User: The target is a DUF4248 domain-containing protein from unclassified Bacteroides, possibly just one domain of it. The binder is a nanobody, numbered sequentially along its chain.

Target: MHQTLTPRSYGVKELASIYFPNIAPASASIRLKRWIRTTPALLTALAETNYRLSSRILTPRQVEIICTEFGQP

Starting nanobody: QVQLQESGGGLVQAGGSLRLSCAASGNSVSNYIMGWYRQAPGKEREFVASILRSGYAVYADSVKGRFTISRDNAKNTVYLQMNSLKPEDTAVYYCAVDDLRGIPNGERYTYWGQGTQVTVSS

Modelled complex:
Amino acid sequence: MHQTLTPRSYGVKELASIYFPNIAPASASIRLKRWIRTTPALLTALAETNYRLSSRILTPRQVEIICTEFGQP
Amino acid sequence: QVQLQESGGGLVQAGGSLRLSCAASGNSVSNYIMGWYRQAPGKEREFVASILRSGYAVYADSVKGRFTISRDNAKNTVYLQMNSLKPEDTAVYYCAVDDLRGIPNGERYTYWGQGTQVTVSS
């Protein structure tokens, strides 16, 4: 990874590609969404910020929540 | 690797309270998403409560307002405070943990305790 994750908005595909750099961005996006969907407490926490599994853009708050649980890429 | 041991189960009358404990060894409870699940005879294991590494807690609808999950890092223990107990809460309660920090580069792991029996009499 060429950059430390900064506190800003990210596309879901963009963030997923940072976590899974060795697969296609579309596949990375699917994997990230699956990990969120299969972690009920994380999905619930994100939903409180208006996240939906159909979301394409993540707010800085949503990125922070994800990174706290997954760790820095 | 983490080992989990539940305790605090027992027999209690409806309306009563119990506190379940899940003591961890081999790793810190602060590294995990922690959860409580339960299984009644003849039923599938069901979700009860979970707490994120951040401290955000979620509950099954059937236990909201009655149960509270918490974590004590100093004692390396996770608790489930169960108030206003009902006969339908009777089950074996299991502590479980997830370590999502390894998932970007590896397989997801869930670790389970052995379970503790909770019996609520009418």
């Amino acid at each position: 990874m060429h950059q430390t994750l900064t506190p800003r908005s990210y596309g879901v595909k963009e963030l997923a590609s940072i976590y899974f750099p060795n697969i296609a961005p579309a596949s990375a996006s699917i994997r990230l969404k699956r990990w969120i969907r299969t972690t009920p407490a994380l999905l619930t926490a994100l939903a409180e910020t208006n996240y939906r599994l159909s979301s394409r853009i993540l707010t800085p708050r949503q990125v922070e929540i994800i990174c706290t649980e997954f760790g820095q890429p | 690797q983490v080992q989990l041991q539940e305790s605090g189960g027992g027999l209690v009358q409806a309306g009563g309270s119990l506190r379940l404990s899940c003591a961890a060894s081999g790793n810190s409870v602060s590294n995990y998403i922690m959860g409580w699940y339960r299984q009644a005879p003849g039923k599938e294991r069901e979700f009860v409560a979970s707490i994120l590494r951040s401290g955000y807690a979620v509950y099954a609808d059937s236990v909201k307002g009655r149960f509270t999950i918490s974590r004590d890092n100093a004692k390396n223990t996770v608790y489930l405070q169960m108030n206003s107990l009902k006969p339908e809460d009777t089950a074996v309660y299991y502590c479980a943990v997830d370590d999502l920090r390894g998932i970007p580069n590896g397989e997801r792991y869930t670790y389970w305790g052995q379970g503790t029996q909770v019996t609520v009499s009418s």

Where does it sit?

Model: On a mostly helical surface. Its CDR2 loop lies against target Ala41, Glu48 and Glu69, while CDR3 reaches Trp35, Thr38 and Phe70. All structures and binding changes here come from computation, not measurement. Each round is judged against the parent, the best design so far.

User: How does the nanobody with D98E, L100V and I103P in CDR3 compare with the parent?

Model: Its predicted binding falls short. Position 98 has no steady contact either way, and Val100 still meets target Phe70. Pro103 loses isoleucine's packing on target Trp35, a plausible but unisolated cause.

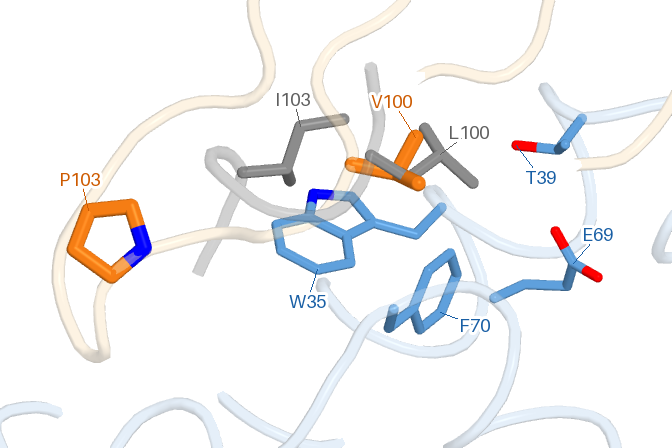
L100V and I103P near target Trp35 and Phe70, with old side chains gray, new ones orange and target residues blue. Only one of the repeated predictions is pictured each time, with dashes for its possible hydrogen bonds; the discussion ignores those that don't recur across predictions.

User: What does R53N in CDR2 do to binding?

Model: Decline, by prediction. Arg53 hydrogen-bonds to the target's Thr68 backbone and, through its own backbone, to Glu69, which it also packs against. Asparagine may lack the reach, and the variant has no reliable placement.

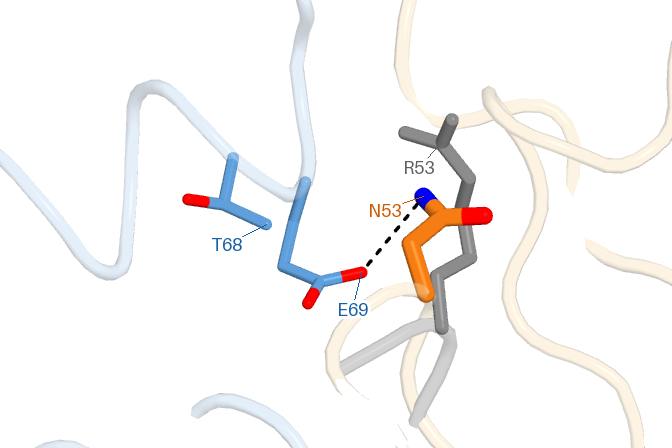
R53N beside target Thr68 and Glu69.

User: True or false: L100F, I103L and P104I would cost binding.

Model: False; predicted binding is retained, and the parent stays. Phe100 adds target Trp35 to its Phe70 contact, Leu103 keeps Trp35, and position 104 still has no steady partner. This aromatic patch seems to accept various hydrophobic shapes.

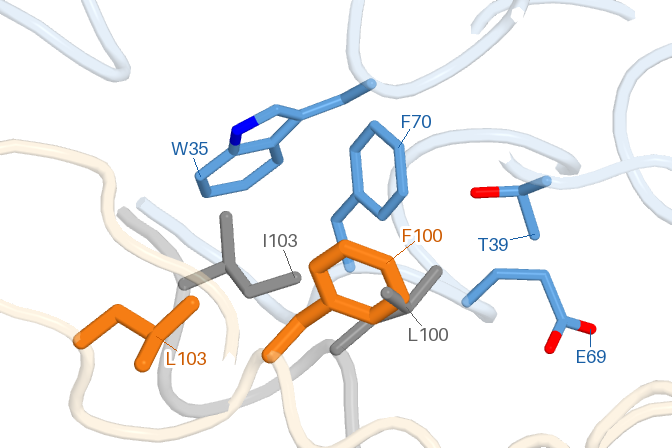
L100F and I103L near target Trp35 and Phe70.

User: How does I33V with S50D and L52F measure up?

Model: Far below the parent in predicted affinity, with no dependable pose. In the parent, CDR1's Ile33 rests on target Thr39, while in CDR2 Ser50 grazes Ala41 and Leu52 fits against Ala41, Leu42 and Glu69. Added charge or bulk could disrupt that fit.

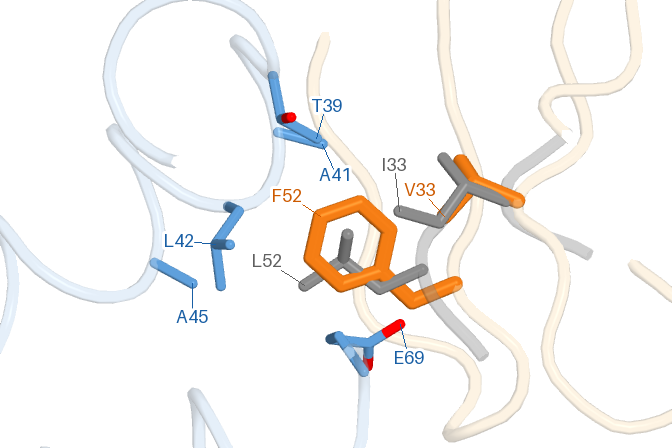
I33V and L52F laid onto the parent's pose, near target Thr39, Ala41 and Glu69.

User: A verdict on P104M?

Model: Improvement, as modelled. Pro104 has no steady contact, whereas methionine packs on target Tyr19 and Pro73, and the binder's Ile103 gains Tyr19 too. A long, flexible side chain apparently extends the hydrophobic interface. This becomes the parent.

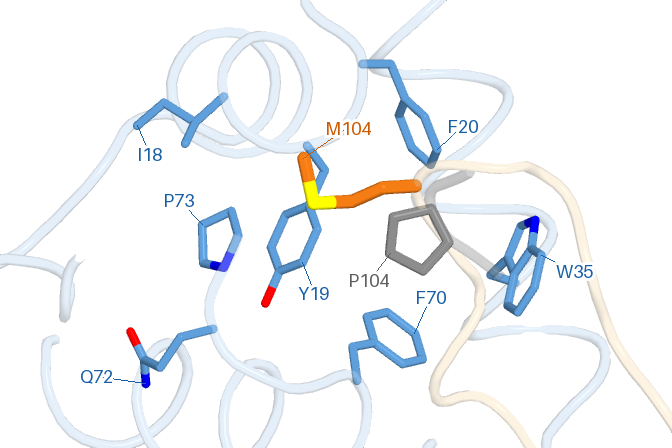
P104M near target Tyr19 and Pro73.

User: True or false: E107L in CDR3 would weaken binding.

Model: True, predicted binding drops. Glutamate and leucine both only brush target Trp35, so the contacts do not explain it.

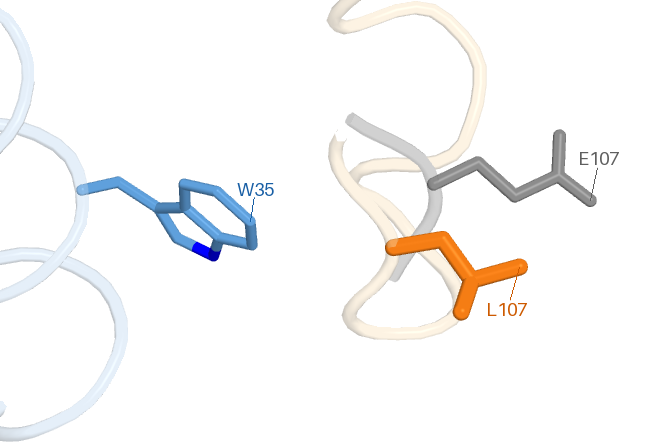
E107L beside target Trp35.

User: Where do L52Y, Y56R and E107Y together stand against the parent?

Model: Far behind in predicted binding, with no credible pose. The parent's Leu52 packs on target Ala41 and Glu69, and its Tyr56 lies on Ala45 and hydrogen-bonds to Glu48; position 107 contributes little contact. A ring at 52 is again suspect, though not tested alone.

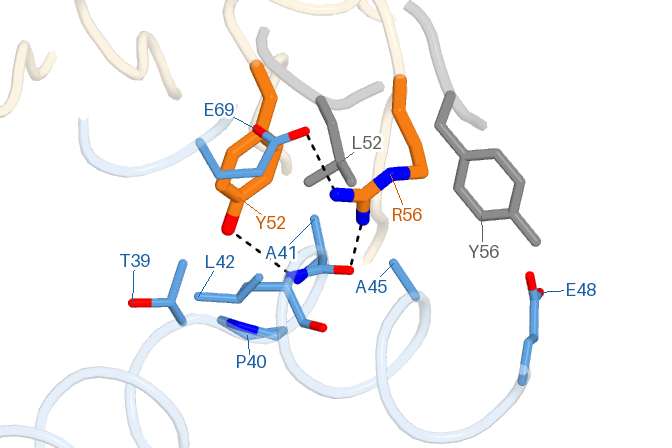
L52Y and Y56R near target Ala41, Ala45, Glu48 and Glu69.

User: Sum up L100V with E107L.

Model: Decline, computationally. Leu100 covers target Trp35, Thr39 and Phe70, but valine only skims Glu69, and position 107 loses its faint Trp35 contact. E107L is already unfavorable alone, so valine need not be responsible.

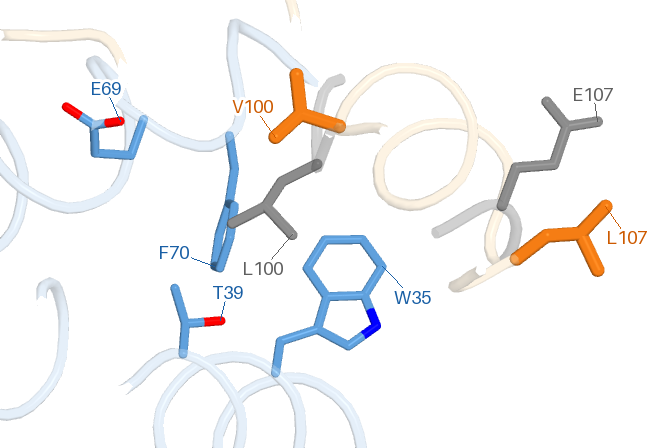
L100V and E107L near target Trp35 and Phe70.

User: True or false: L52F with D98T would lose binding.

Model: True, and the predicted loss is large, leaving no trustworthy pose. Asp98 merely grazes target Thr39, while Leu52 sits against Ala41 and Glu69. Every variant with an aromatic at 52 fares this way, suggesting too little room for a ring.

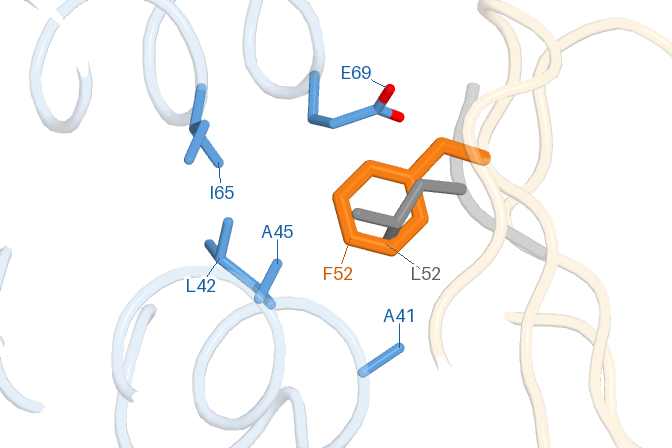
L52F near target Ala41 and Glu69.

User: How does the variant with Y56T, I103V and M104R compare?

Model: It is predicted to outperform the parent, and replaces it. Thr56 gives up target Ala45 and Glu48, just brushing Arg61. Val103 keeps Tyr19, Phe20, Trp35 and Phe70. Arg104 leaves Tyr19 but packs on Pro73 and hydrogen-bonds to its backbone. The binder's Phe47 also settles on target Pro40 and Ala41, and its Ser50 on Ala41. No single mutation can take the credit.

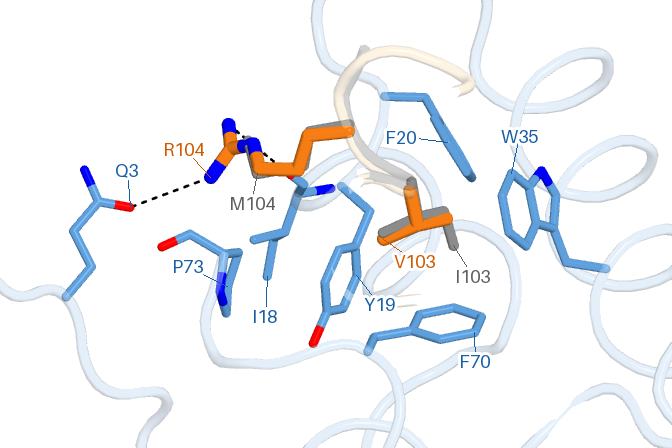
I103V and M104R near target Tyr19, Phe20, Trp35 and Pro73.

User: What is the word for I33Y?

Model: Decline, a steep one in the prediction. Ile33 packs on target Glu69; tyrosine instead meets Thr39, Pro40 and Ala41, hydrogen-bonding to the Ala41 backbone. The pose shifts, and the binder's Phe47 and Ser50 lose their packing. Despite new CDR2 contacts, the ring seems to pry the nanobody out of its seat.

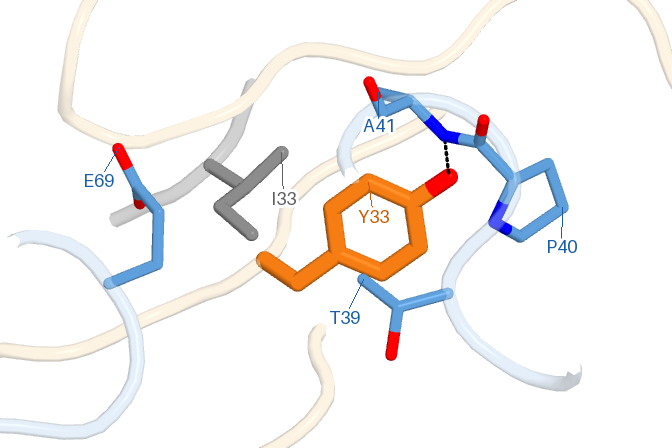
I33Y near target Thr39, Pro40, Ala41 and Glu69.

User: True or false: S54Y in CDR2 would cost binding.

Model: True, heavily so by prediction. Ser54's backbone hydrogen-bonds to target Glu69, while tyrosine loses that bond and leans on Thr68. Its bulk probably displaces the loop.

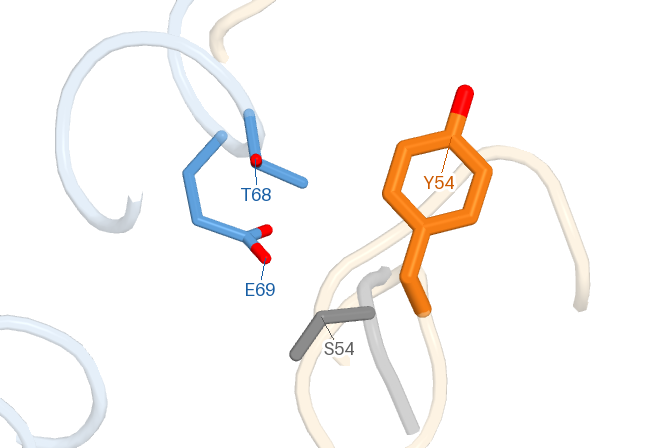
S54Y beside target Thr68 and Glu69.

User: How does S50R fare against the parent?

Model: Its expected affinity falls far short, and no convincing pose emerges. Ser50 sits directly on target Ala41, where a long, charged side chain probably cannot fit.

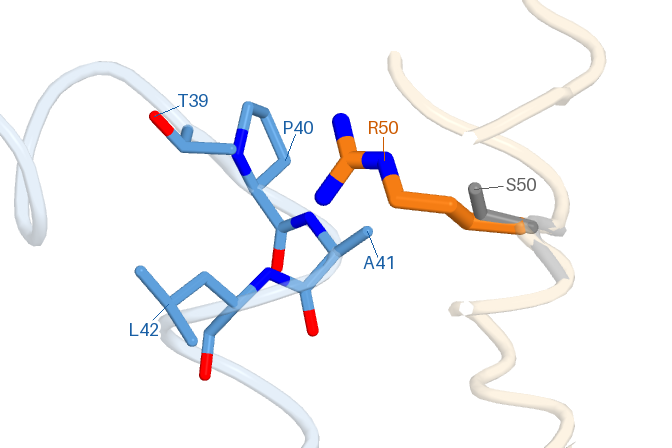
S50R laid onto the parent's pose, near target Pro40 and Ala41.

User: Describe T56E with E107L.

Model: Improvement, as predicted, and both mutations carry forward. Thr56 hardly reaches target Arg61, but glutamate forms a salt bridge with it, despite the like charge of target Glu48 nearby. Position 107 still only brushes Trp35. The bridge is the likelier cause, since E107L alone sets an earlier parent back.

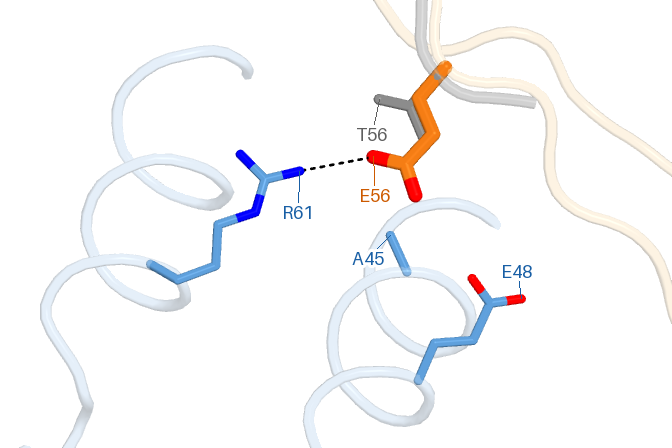
T56E near target Glu48 and Arg61.

User: True or false: L100V, V103P and G106T would reduce binding.

Model: True, with a large predicted drop. Position 100 keeps only target Phe70, Pro103 loses the whole aromatic cluster, and the binder's Arg104 leaves Pro73. Thr106 packs on target Trp35, which glycine just grazes, but that apparently cannot compensate.

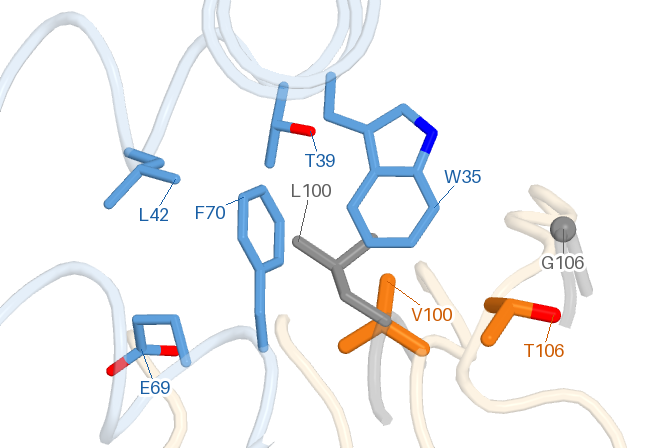
L100V and G106T near target Trp35 and Phe70.

User: How does V103I compare?

Model: It matches the parent closely in predicted affinity, so valine stays. Both branched side chains pack on target Tyr19, Phe20, Trp35 and Phe70. The binder's Leu100 loses target Glu69 at no evident cost.

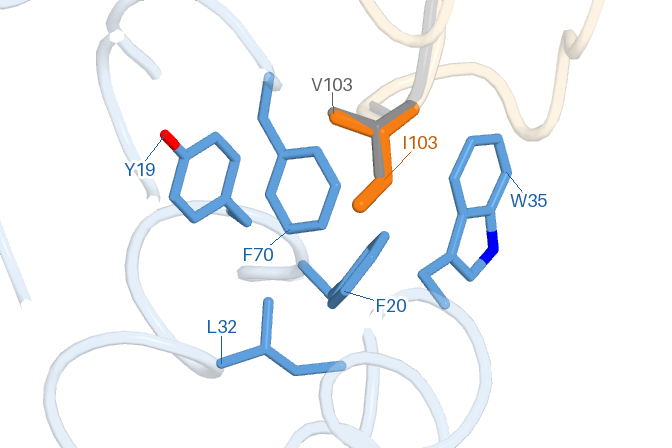
V103I among target Tyr19, Phe20, Trp35 and Phe70.

User: A verdict on V103I, R104P and N105K?

Model: Decline, and a large one as modelled. Ile103 holds only target Trp35 and Phe70, Pro104 keeps Tyr19 but loses Pro73, and position 105 remains without steady contact. The binder's Leu100 also sheds most of its partners. Since V103I alone is neutral, proline may be distorting the loop, though lysine could contribute.

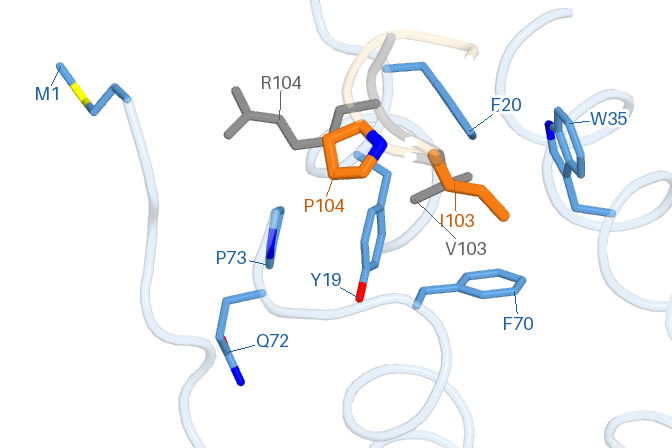
V103I and R104P near target Tyr19, Trp35 and Pro73.

User: True or false: L100V, V103P and R104F would cost binding.

Model: True, the computed loss is severe. Phe104 trades target Pro73 for Phe20 while keeping Tyr19, Val100 retains only Phe70, and Pro103 again has no steady contact.

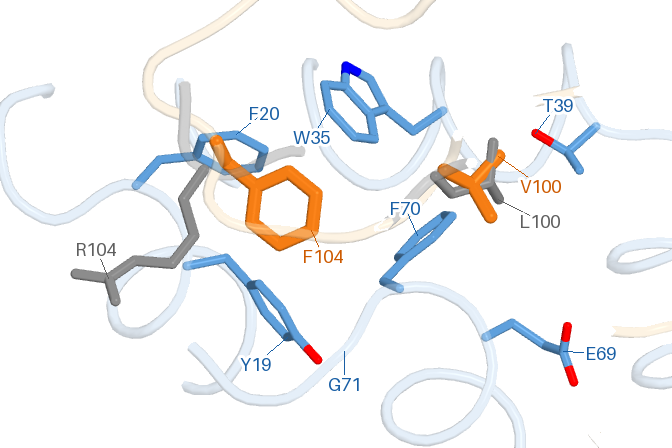
L100V and R104F near target Tyr19, Phe20 and Phe70.

User: How does L100V alone compare?

Model: Predicted binding is about level, and the parent stays. Valine gives up target Thr39 and Glu69 but keeps Trp35 and Phe70, and the binder's Arg53 gains a hydrogen bond to the Glu69 backbone. That points to Pro103 as the likelier problem where the two occur together.

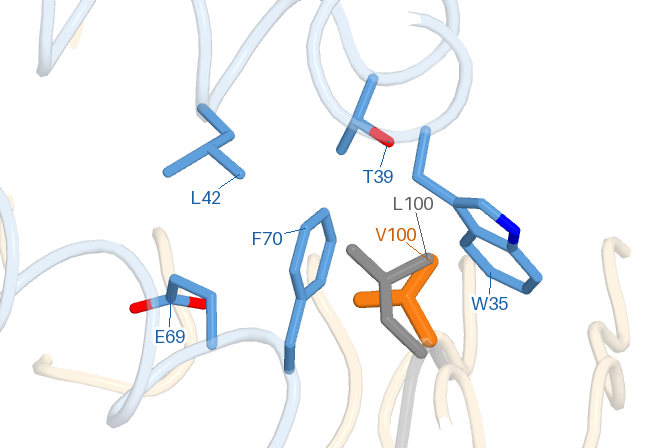
L100V near target Trp35, Thr39, Glu69 and Phe70.

User: Which design is best overall?

Model: The current parent, predicted to bind far better than the start, with a confidently modelled interface. It carries Y56E, I103V, P104R and E107L.

Final nanobody: QVQLQESGGGLVQAGGSLRLSCAASGNSVSNYIMGWYRQAPGKEREFVASILRSGEAVYADSVKGRFTISRDNAKNTVYLQMNSLKPEDTAVYYCAVDDLRGVRNGLRYTYWGQGTQVTVSS

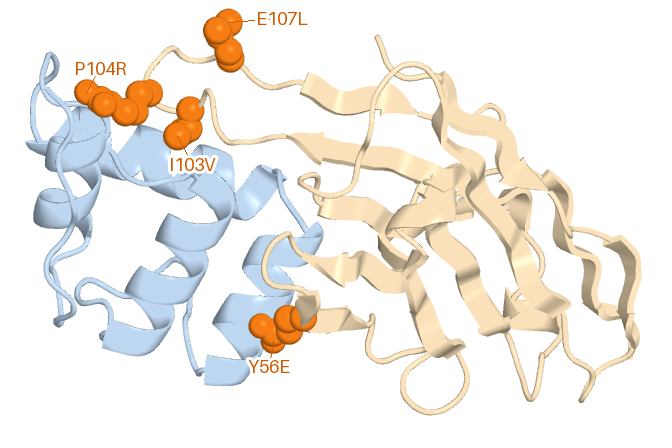
The final complex, with the target pale blue, the binder pale orange and side chains that differ from the start as orange spheres.

User: What does this target want from a binder?

Model: The predictions favor hydrophobic CDR3 side chains against the target's Tyr19, Phe20, Trp35 and Phe70: leucine or valine at 100, and valine or isoleucine at 103. A long residue at 104, methionine or arginine, reaches target Pro73. The binder's Arg108, never mutated, hydrogen-bonds to target Thr38 and Thr39.

Around target Ala41 and Glu69, they favor keeping the binder's Ile33, Ser50 and Leu52 for a close fit, and Arg53 and Ser54 for hydrogen bonds. Glutamate at 56 pairs with target Arg61. In the framework, Tyr37 and Phe47 cover target Pro40, and Lys64 forms a salt bridge with target Glu48.

They disfavor aromatic rings at 33, 52 and 54, charged residues at 50, asparagine at 53, and proline at 103 or 104, although the evidence against rings at 52 and proline at 103 comes only from combined mutations.